Designing a nanobody against ribosomal protein uS19

The target was uS19, a protein of the small ribosomal subunit of Picrophilus torridus. Its binding site was a mostly helical surface, with leucines, tyrosines and a methionine bordered by polar and acidic side chains.

Target sequence: MVAKRQVSVKSIKRKARKAQKAITGRAKEFSYRGHSLEELQNMELNELLPLLPARARRSYSRQMNHEQEKLYEKLLGDKENIKTHVRDLIVLPQFVGKTIELYNGNSYIKFEIKPEMIGHYLGEFALTRKEVKHSGPGVGATRSSKFLPLK

Starting nanobody: QVQLQESGGGLVQAGGSLRLSCAASGRLFPYMTFGWYRQAPGKEREFVATILLKRLTEYADSVKGRFTISRDNAKNTVYLQMNSLKPEDTAVYYCAANLNLNPRRPGTDPEGYTYWGQGTQVTVSS

Folding the sequences together gives this model.
């Protein structure tokens, strides 16, 4: 028995769903090595670390110092006023959406943690005063105000 | 691989105290979520307490104010301090762990825990 002649109804519905997806249009969706943000946030750390850059894996193989641990707890908890001097903590998917104020040696730089920051150090997004004085793109170019793309 | 071993159970009179310990193996201990569960004979396993890091804790309503979960990262050990014990606290107590860091996932869901200990018996006499 060959049921291939039902193709017209299923084909029309499948075409309509595909057209609906195309017409709806999607805001630029985050994807990292084939995973959505939600998927990354639900991974266990031992599954997540192999997907991150080697610097992130090495960072999480070492024991956190006291200041890193305190920041880590604030980022995973419900705290809203997160001020820190810690620059050397790697951004995890679970931190996305939190807003922090990071000291750069002169002032606190406020920024929201975005998905594209995953795997980078926090300090990359709050440039020191020396780095900020250079306005040209050839000198570490405004990283505190610009998002670094995930490769 | 994470291995968990509970200790500190025993027989105690109502109103007494016990401290349970859960020794854990594994190099990612500081990043683990730990939970304590208990199961009385003929009953379903029930949530008691959970801890993420040092201070992100949650307790079952039936034990709030009486039980305290804590951890010592230098000793790779999680504790459950049980005060003002009641006969209804009698159960086998299990230590559980996972490496899931998502704060939106409730620590009360036993299906979220990957690793489980063998259990330690706590018996509270009247």
């Amino acid at each position: 028995m060959v049921a291939k002649r039902q193709v017209s109804v299923k084909s029309i519905k499948r075409k309509a769903r595909k057209a609906q997806k195309a017409i709806t249009g999607r805001a630029k969706e985050f994807s990292y090595r084939g995973h959505s943000l939600e998927e990354l946030q639900n991974m266990e750390l031992n599954e997540l670390l192999p997907l991150l850059p080697a610097r992130a894996r090495r960072s999480y193989s070492r024991q956190m110092n006291h200041e890193q641990e305190k920041l880590y707890e604030k980022l995973l908890g419900d705290k809203e006023n997160i001020k820190t001097h810690v620059r050397d903590l790697i951004v995890l998917p679970q931190f996305v959406g939190k807003t922090i104020e990071l000291y750069n040696g002169n002032s606190y730089i406020k920024f929201e943690i975005k998905p594209e920051m995953i795997g980078h150090y926090l300090g990359e997004f709050a440039l020191t005063r020396k780095e900020v004085k250079h306005s040209g793109p050839g000198v570490g170019a405004t990283r505190s105000s610009k998002f670094l793309p995930l490769k | 691989q994470v291995q968990l071993q509970e200790s500190g159970g025993g027989l105690v009179q109502a109103g007494g105290s016990l401290r349970l310990s859960c020794a854990a193996s594994g190099r990612l201990f500081p990043y683990m979520t730990f939970g304590w569960y208990r199961q009385a004979p003929g009953k379903e396993r029930e949530f008691v307490a959970t801890i993420l890091l040092k201070r992100l804790t949650e307790y079952a309503d039936s034990v709030k104010g009486r039980f305290t979960i804590s951890r010592d990262n230098a000793k790779n050990t999680v504790y459950l301090q049980m005060n003002s014990l009641k006969p209804e606290d009698t159960a086998v107590y299990y230590c559980a762990a996972n490496l899931n860091l998502n704060p939106r996932r409730p620590g009360t869901d036993p299906e979220g825990y990957t690793y489980w200990g063998q259990g330690t018996q706590v018996t509270v006499s009247s």

Numbering runs sequentially along each chain and follows no antibody scheme. All structures and outcomes were computed, and none was measured experimentally.

At the start, the binder's Y31 in CDR1 lay against target L45, Y60, M64 and Y72. CDR2 faced the target helix bearing E69 and E73, and CDR3 ran along target Q41 to N46 and reached Q94. Each design added one or two swaps to the best design so far, called the reference, and only improvements were carried forward.

For the L101V variant, changed in CDR3, predicted binding was about the same. Leucine had touched target L45 and Q94, while the shorter valine touched L76 and Q94, apparently trading one nonpolar partner for another. The starting design remained the reference.

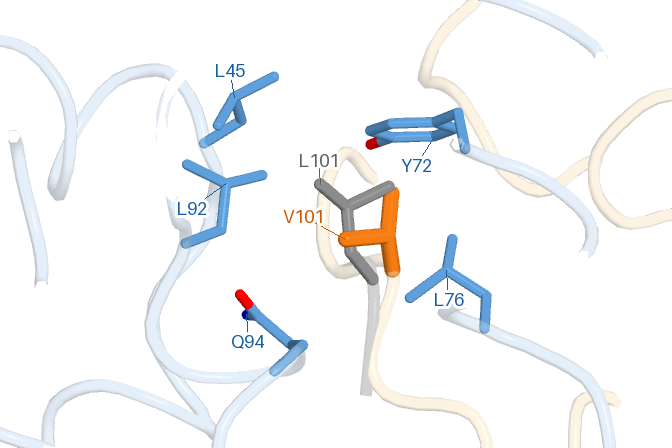
L101V, with the old side chain gray, the new one orange, and target L45, Y72, L76, L92 and Q94 blue. These views use one predicted model apiece and draw its polar contacts as dashes; the text follows the consensus of the predictions, so the two can differ.

With L28Y in CDR1 and K54R in CDR2, the binder was predicted to hold the target more firmly. Leucine had reached only target N46, whereas the tyrosine also covered L45, L49 and Y60, a nonpolar patch suited to a broad ring. Arginine kept the salt bridge to target E69 and lay against that residue, though a backbone hydrogen bond to E73 was lost. Either swap could have supplied the gain, and both entered the reference.

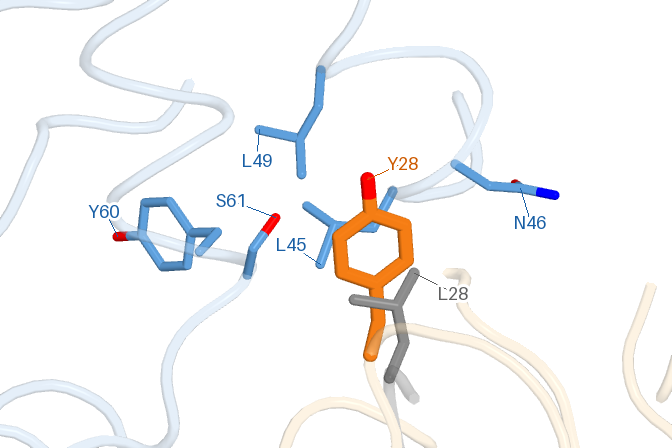
L28Y beside target L45, N46, L49, Y60 and S61.

The P30Q variant, changed in CDR1, showed essentially unchanged binding in the model. Proline had rested on target Q63, and glutamine instead hydrogen-bonded to the backbone of R62 and M64. The binder's Y31 lost its own bond to target R62, so gains and losses may have cancelled. The swap was dropped.

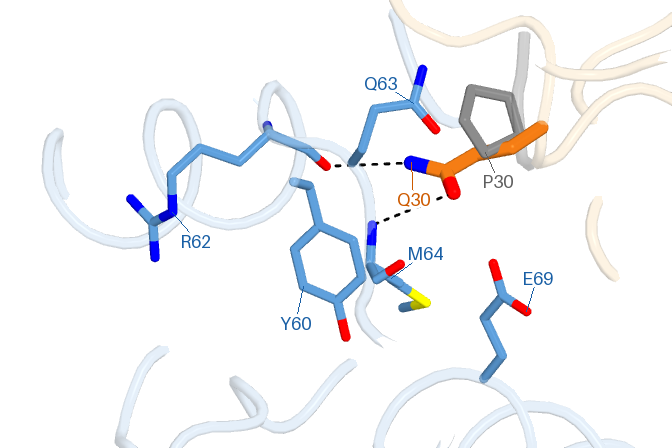
P30Q beside target R62, Q63 and M64.

The binder carrying Y28Q and L101T was predicted to underperform the reference. Glutamine only grazed target Y60, giving up the tyrosine's broad contact. At position 101, threonine hydrogen-bonded to target Q94, which leucine had simply touched, and met L45 and Y72. Losing the ring seemed the likelier cost, although the swaps were not separated.

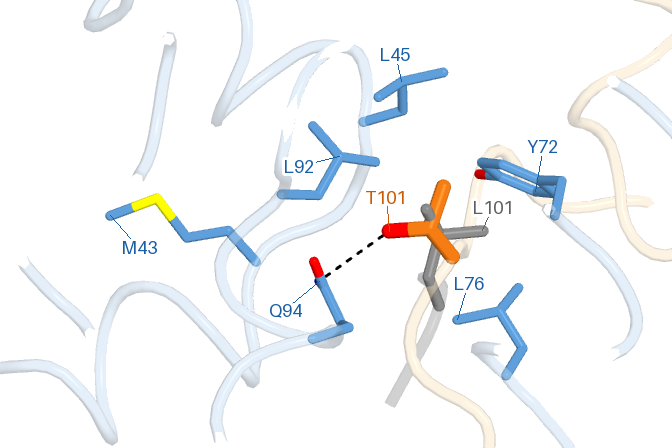
L101T among target L45, Y72, L76 and Q94.

For the variant with R55D and L56V in CDR2, predicted binding was worse. Arginine had formed a salt bridge with target E73 and leucine had leaned on the same residue, but neither replacement kept a steady contact. Aspartate also brought negative charge toward an acidic helix, which may have added to the loss.

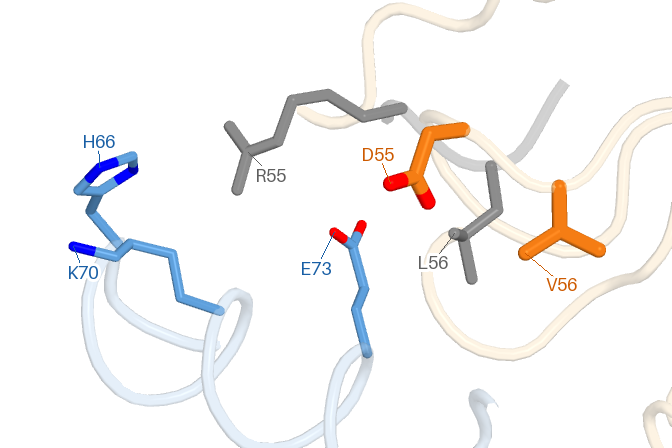
R55D and L56V near target H66, K70 and E73.

With R55S in CDR2 and P106G in CDR3, the modelled binder held the target less firmly. Serine replaced the salt bridge to target E73 with hydrogen bonds. Position 106 had no lasting contact before or after, but exchanging rigid proline for flexible glycine could have loosened the loop. This design alone could not distinguish the two effects.

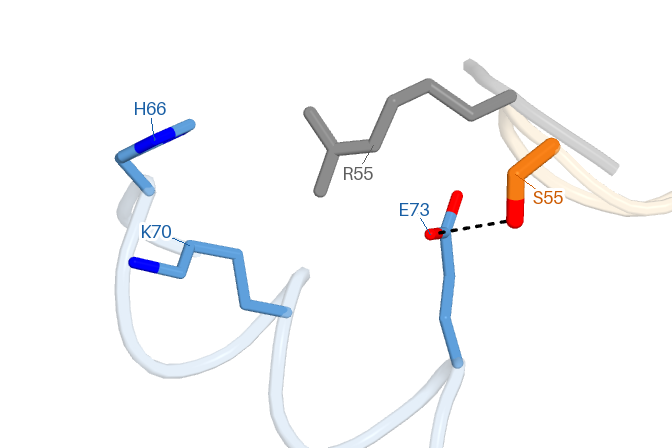
R55S near target H66, K70 and E73.

The variant with Y28H and Y31M showed far poorer predicted binding. Between them, these CDR1 tyrosines had covered target L45, N46, L49, Y60, M64 and Y72. The new binder could not be placed reliably, so its contacts were unknown, and the loss of both tyrosine rings was only a plausible explanation.

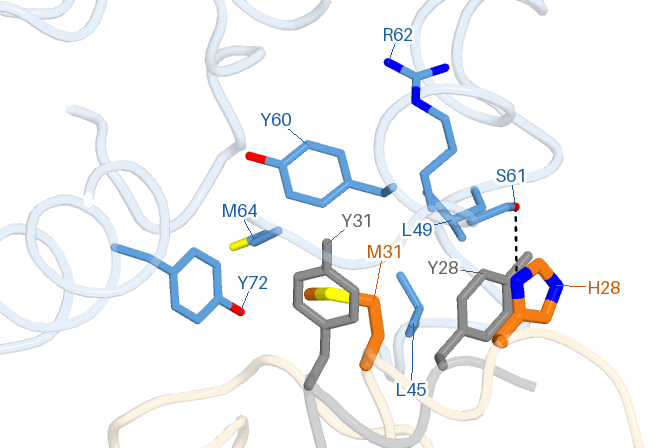
Y31M and Y28H with target L45, L49, Y60, M64 and Y72.

Carrying Y28M in CDR1 and N100Y in CDR3, the binder fell far below the reference in predicted binding. Again, no trustworthy arrangement of the complex emerged. The swaps removed the ring that had covered target L45, L49 and Y60, and put a bulky one where asparagine had bonded to the backbone of target N42. Either could have been disruptive.

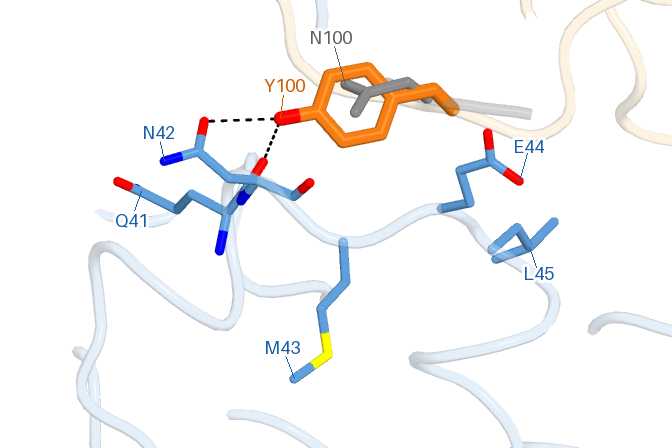
N100Y with target Q41, N42, M43, E44 and L45.

For the variant with L53E in CDR2 and R105T in CDR3, computed binding was about the same. Leucine had touched target Y72 and E73. Glutamate kept the Y72 contact but sat near the like charges of E69 and E73, a cost perhaps offset by a new salt bridge from binder R54 to target E73. Position 105 gave up only a glancing contact with target N42.

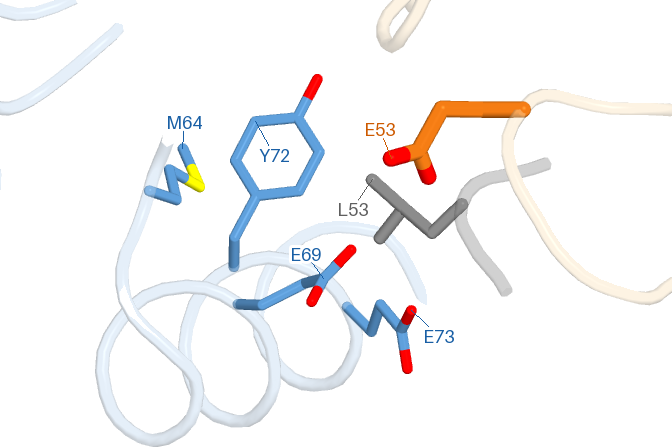
L53E among target M64, E69, Y72 and E73.

With P30R and P106G, the binder was expected to hold the target less firmly. Arginine kept proline's contact with target Q63 and bonded to the backbone of Y60 and R62, while binder Y31 lost its bond to target R62. Position 106 again made no steady contact. P106G had now appeared in two unfavorable designs, though each time with another swap.

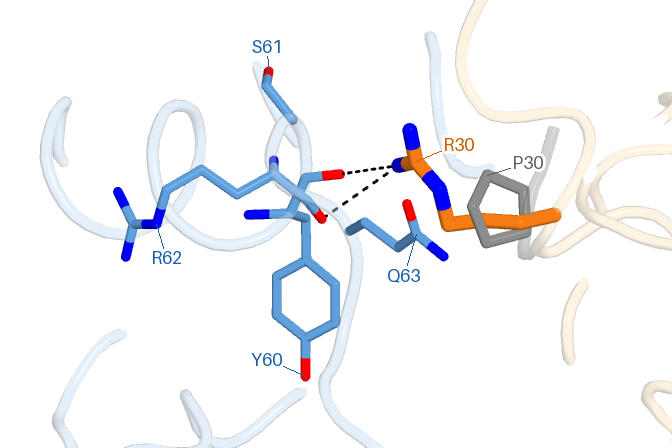
P30R beside target Y60, S61, R62 and Q63.

The variant with R55S and the CDR3 swap N102T showed no clear change in predicted binding. Position 55 lost its salt bridge to target E73, and position 102 its hydrogen bond to target N42. Either these interactions were dispensable or new ones compensated, such as a salt bridge from binder R104 to target D78.

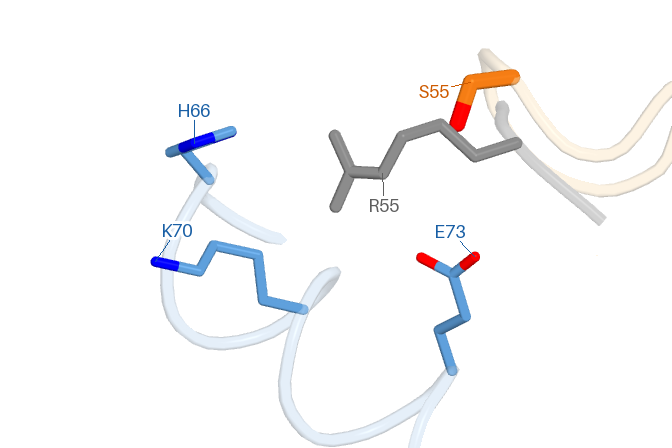
R55S with target H66, K70 and E73.

The binder carrying L101Q roughly matched the reference in predicted binding. Like leucine, glutamine lay against target Q94, and it added a hydrogen bond to Y72. Position 101 thus seemed to accept a polar side chain as well as a small nonpolar one, without profiting from either.

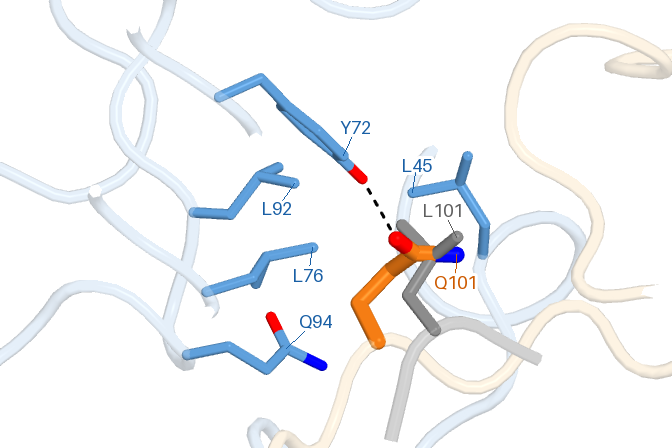
L101Q among target L45, Y72, L76, L92 and Q94.

For the R55S variant, with no accompanying swap, the modelled interface bound about as well as the reference. Hydrogen bonds to target E73 took the place of the salt bridge. Since serine alone was tolerated, the earlier loss with R55S and P106G probably arose from the glycine or from the combination. The reference still carried only L28Y and K54R.

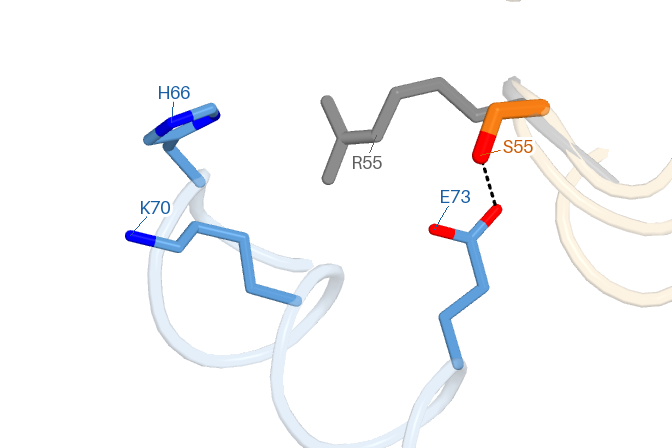
R55S beside target H66, K70 and E73.

With P30Q and L53G, the binder was predicted to hold the target far more firmly. Where proline had touched only target Q63, glutamine lay against Q63 and M64 and hydrogen-bonded to Q63 and the backbone of R62 and M64. Glycine gave up most of leucine's contact with target Y72 and E73, but the backbone of binder Y31 gained a bond to target Y72. P30Q alone had made little difference, so removing the leucine may have let CDR1 settle closer. L53G was not tested alone, and both swaps entered the reference.

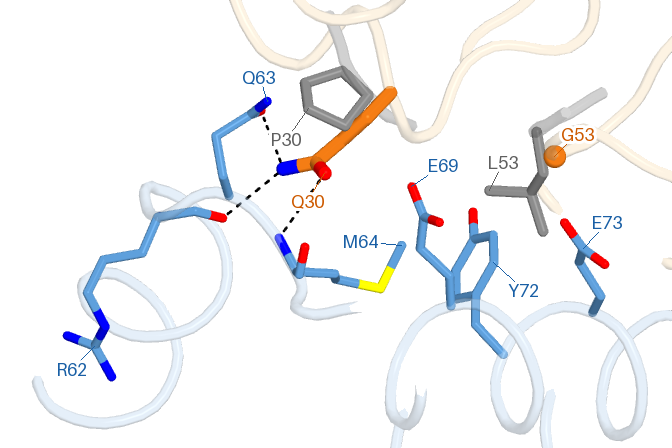
P30Q and L53G with target R62, Q63, M64, E69, Y72 and E73.

The variant with M32A in CDR1 and E58N in CDR2 showed better predicted binding. Neither position touched the target steadily before or after, so their own contacts did not explain the gain. Elsewhere, binder R55 met target K70 and binder L101 met target L45, suggesting an indirect adjustment of the loops. Both swaps were kept.

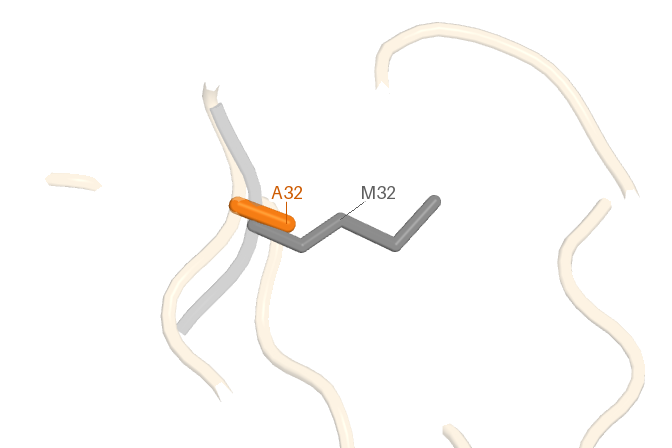
M32A, with no target residue near enough to be drawn.

Carrying P103K and T114S in CDR3, the binder underperformed this new reference in the prediction. Proline had rested on target Q94, and lysine found no stable partner. Serine preserved threonine's hydrogen bond to target E44, which made P103K the likelier cause without proving it.

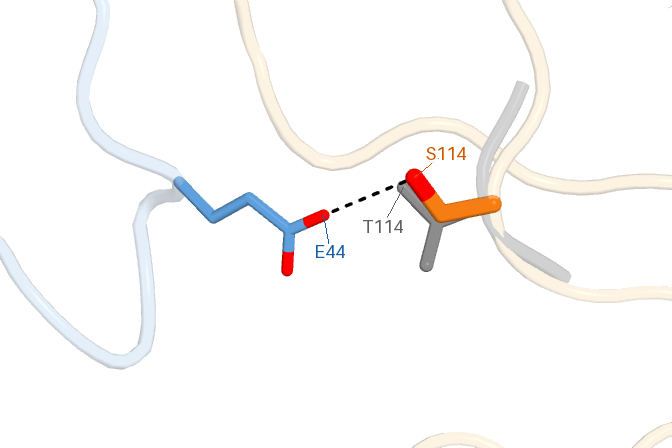
T114S beside target E44.

For the N98S variant, changed in CDR3, predicted binding was better. Neither asparagine nor serine made steady contact with the target, but the neighboring binder residue L99 gained packing against target L45. The smaller side chain may have helped the loop seat itself. This single swap joined the reference.

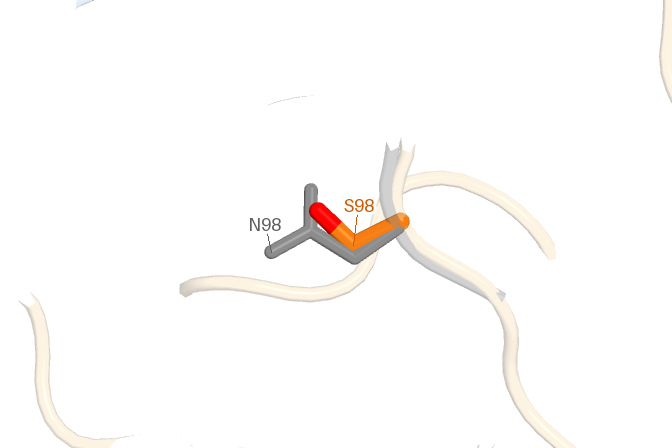
N98S, with the old binder laid onto the new pose and no target residue near enough to be drawn.

With Y31V in CDR1 and L99N in CDR3, the modelled binder held the target far less firmly. Valine kept only target Y72, losing L45, Y60, R62 and M64. Asparagine kept only target E44, losing L45 and N46, and its backbone pairing moved from L45 to E44. Both swaps withdrew nonpolar surface from target L45, which probably contributed to the large loss.

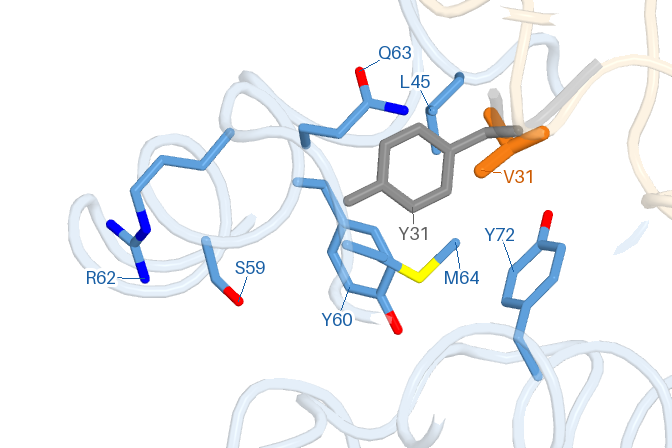
Y31V with target L45, Y60, R62, M64 and Y72.

The variant with Q30N and Y31I showed poorer predicted binding. The shorter asparagine bonded only to the backbone of target R62, giving up glutamine's contacts with Q63, M64 and E69. Isoleucine retained tyrosine's nonpolar partners and the bond to target Y72, but not the bond to R62. Reach and hydrogen bonding therefore seemed to matter alongside packing, although neither swap was isolated. Neither was kept.

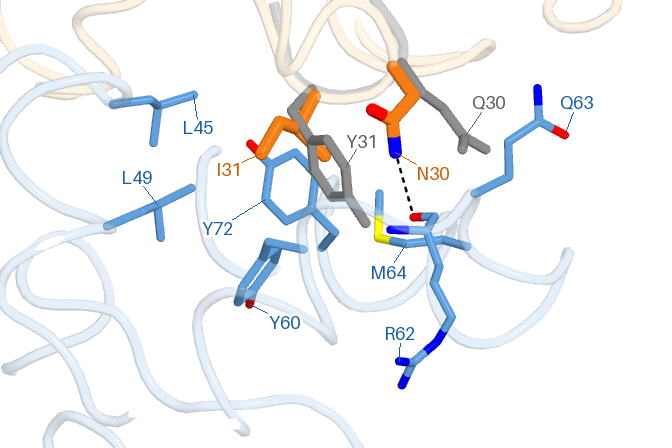
Y31I and Q30N with target L45, Y60, R62, Q63, M64 and Y72.

The best design overall carried L28Y, P30Q, M32A, L53G, K54R, E58N and N98S. It was predicted to bind far better than the start, and its interface was modelled with confidence.

Final sequence: QVQLQESGGGLVQAGGSLRLSCAASGRYFQYATFGWYRQAPGKEREFVATILGRRLTNYADSVKGRFTISRDNAKNTVYLQMNSLKPEDTAVYYCAASLNLNPRRPGTDPEGYTYWGQGTQVTVSS

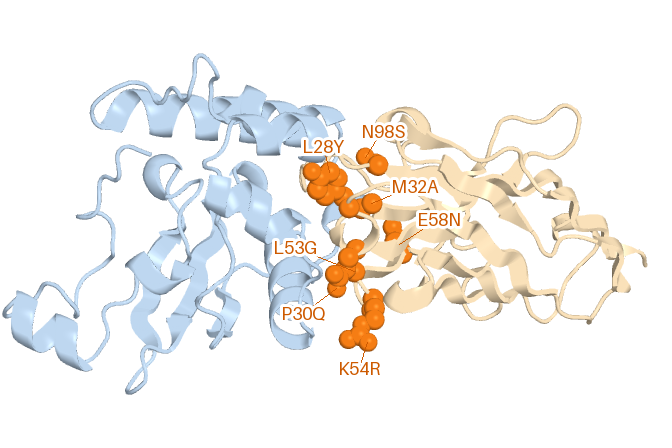
The whole final complex, with the target pale blue, the binder pale orange, and side chains that differ from the start as orange spheres.

The predictions favored a binder that covered the nonpolar surface around target L45 and bonded to its polar rim. That meant tyrosines at binder positions 28 and 31, and a leucine at 99 whose backbone paired with target L45. Glutamine at 30 reached target Q63, M64 and E69, but gave a gain only alongside glycine at 53. Arginines at 54 and 55 complemented target E69 and E73, although serine was tolerated at 55. Away from direct contact, the predictions favored smaller residues: serine at 98, and alanine at 32 together with asparagine at 58. Position 101 accepted leucine, valine or glutamine.

The predictions argued most strongly against replacing either CDR1 tyrosine. They also disfavored designs that made binder position 99 polar, put a bulky ring at 100, combined an acid at 55 with a shorter side chain at 56, or removed the proline at 103 or 106. All these warnings came from paired swaps, so they applied more securely to the combinations than to any single residue.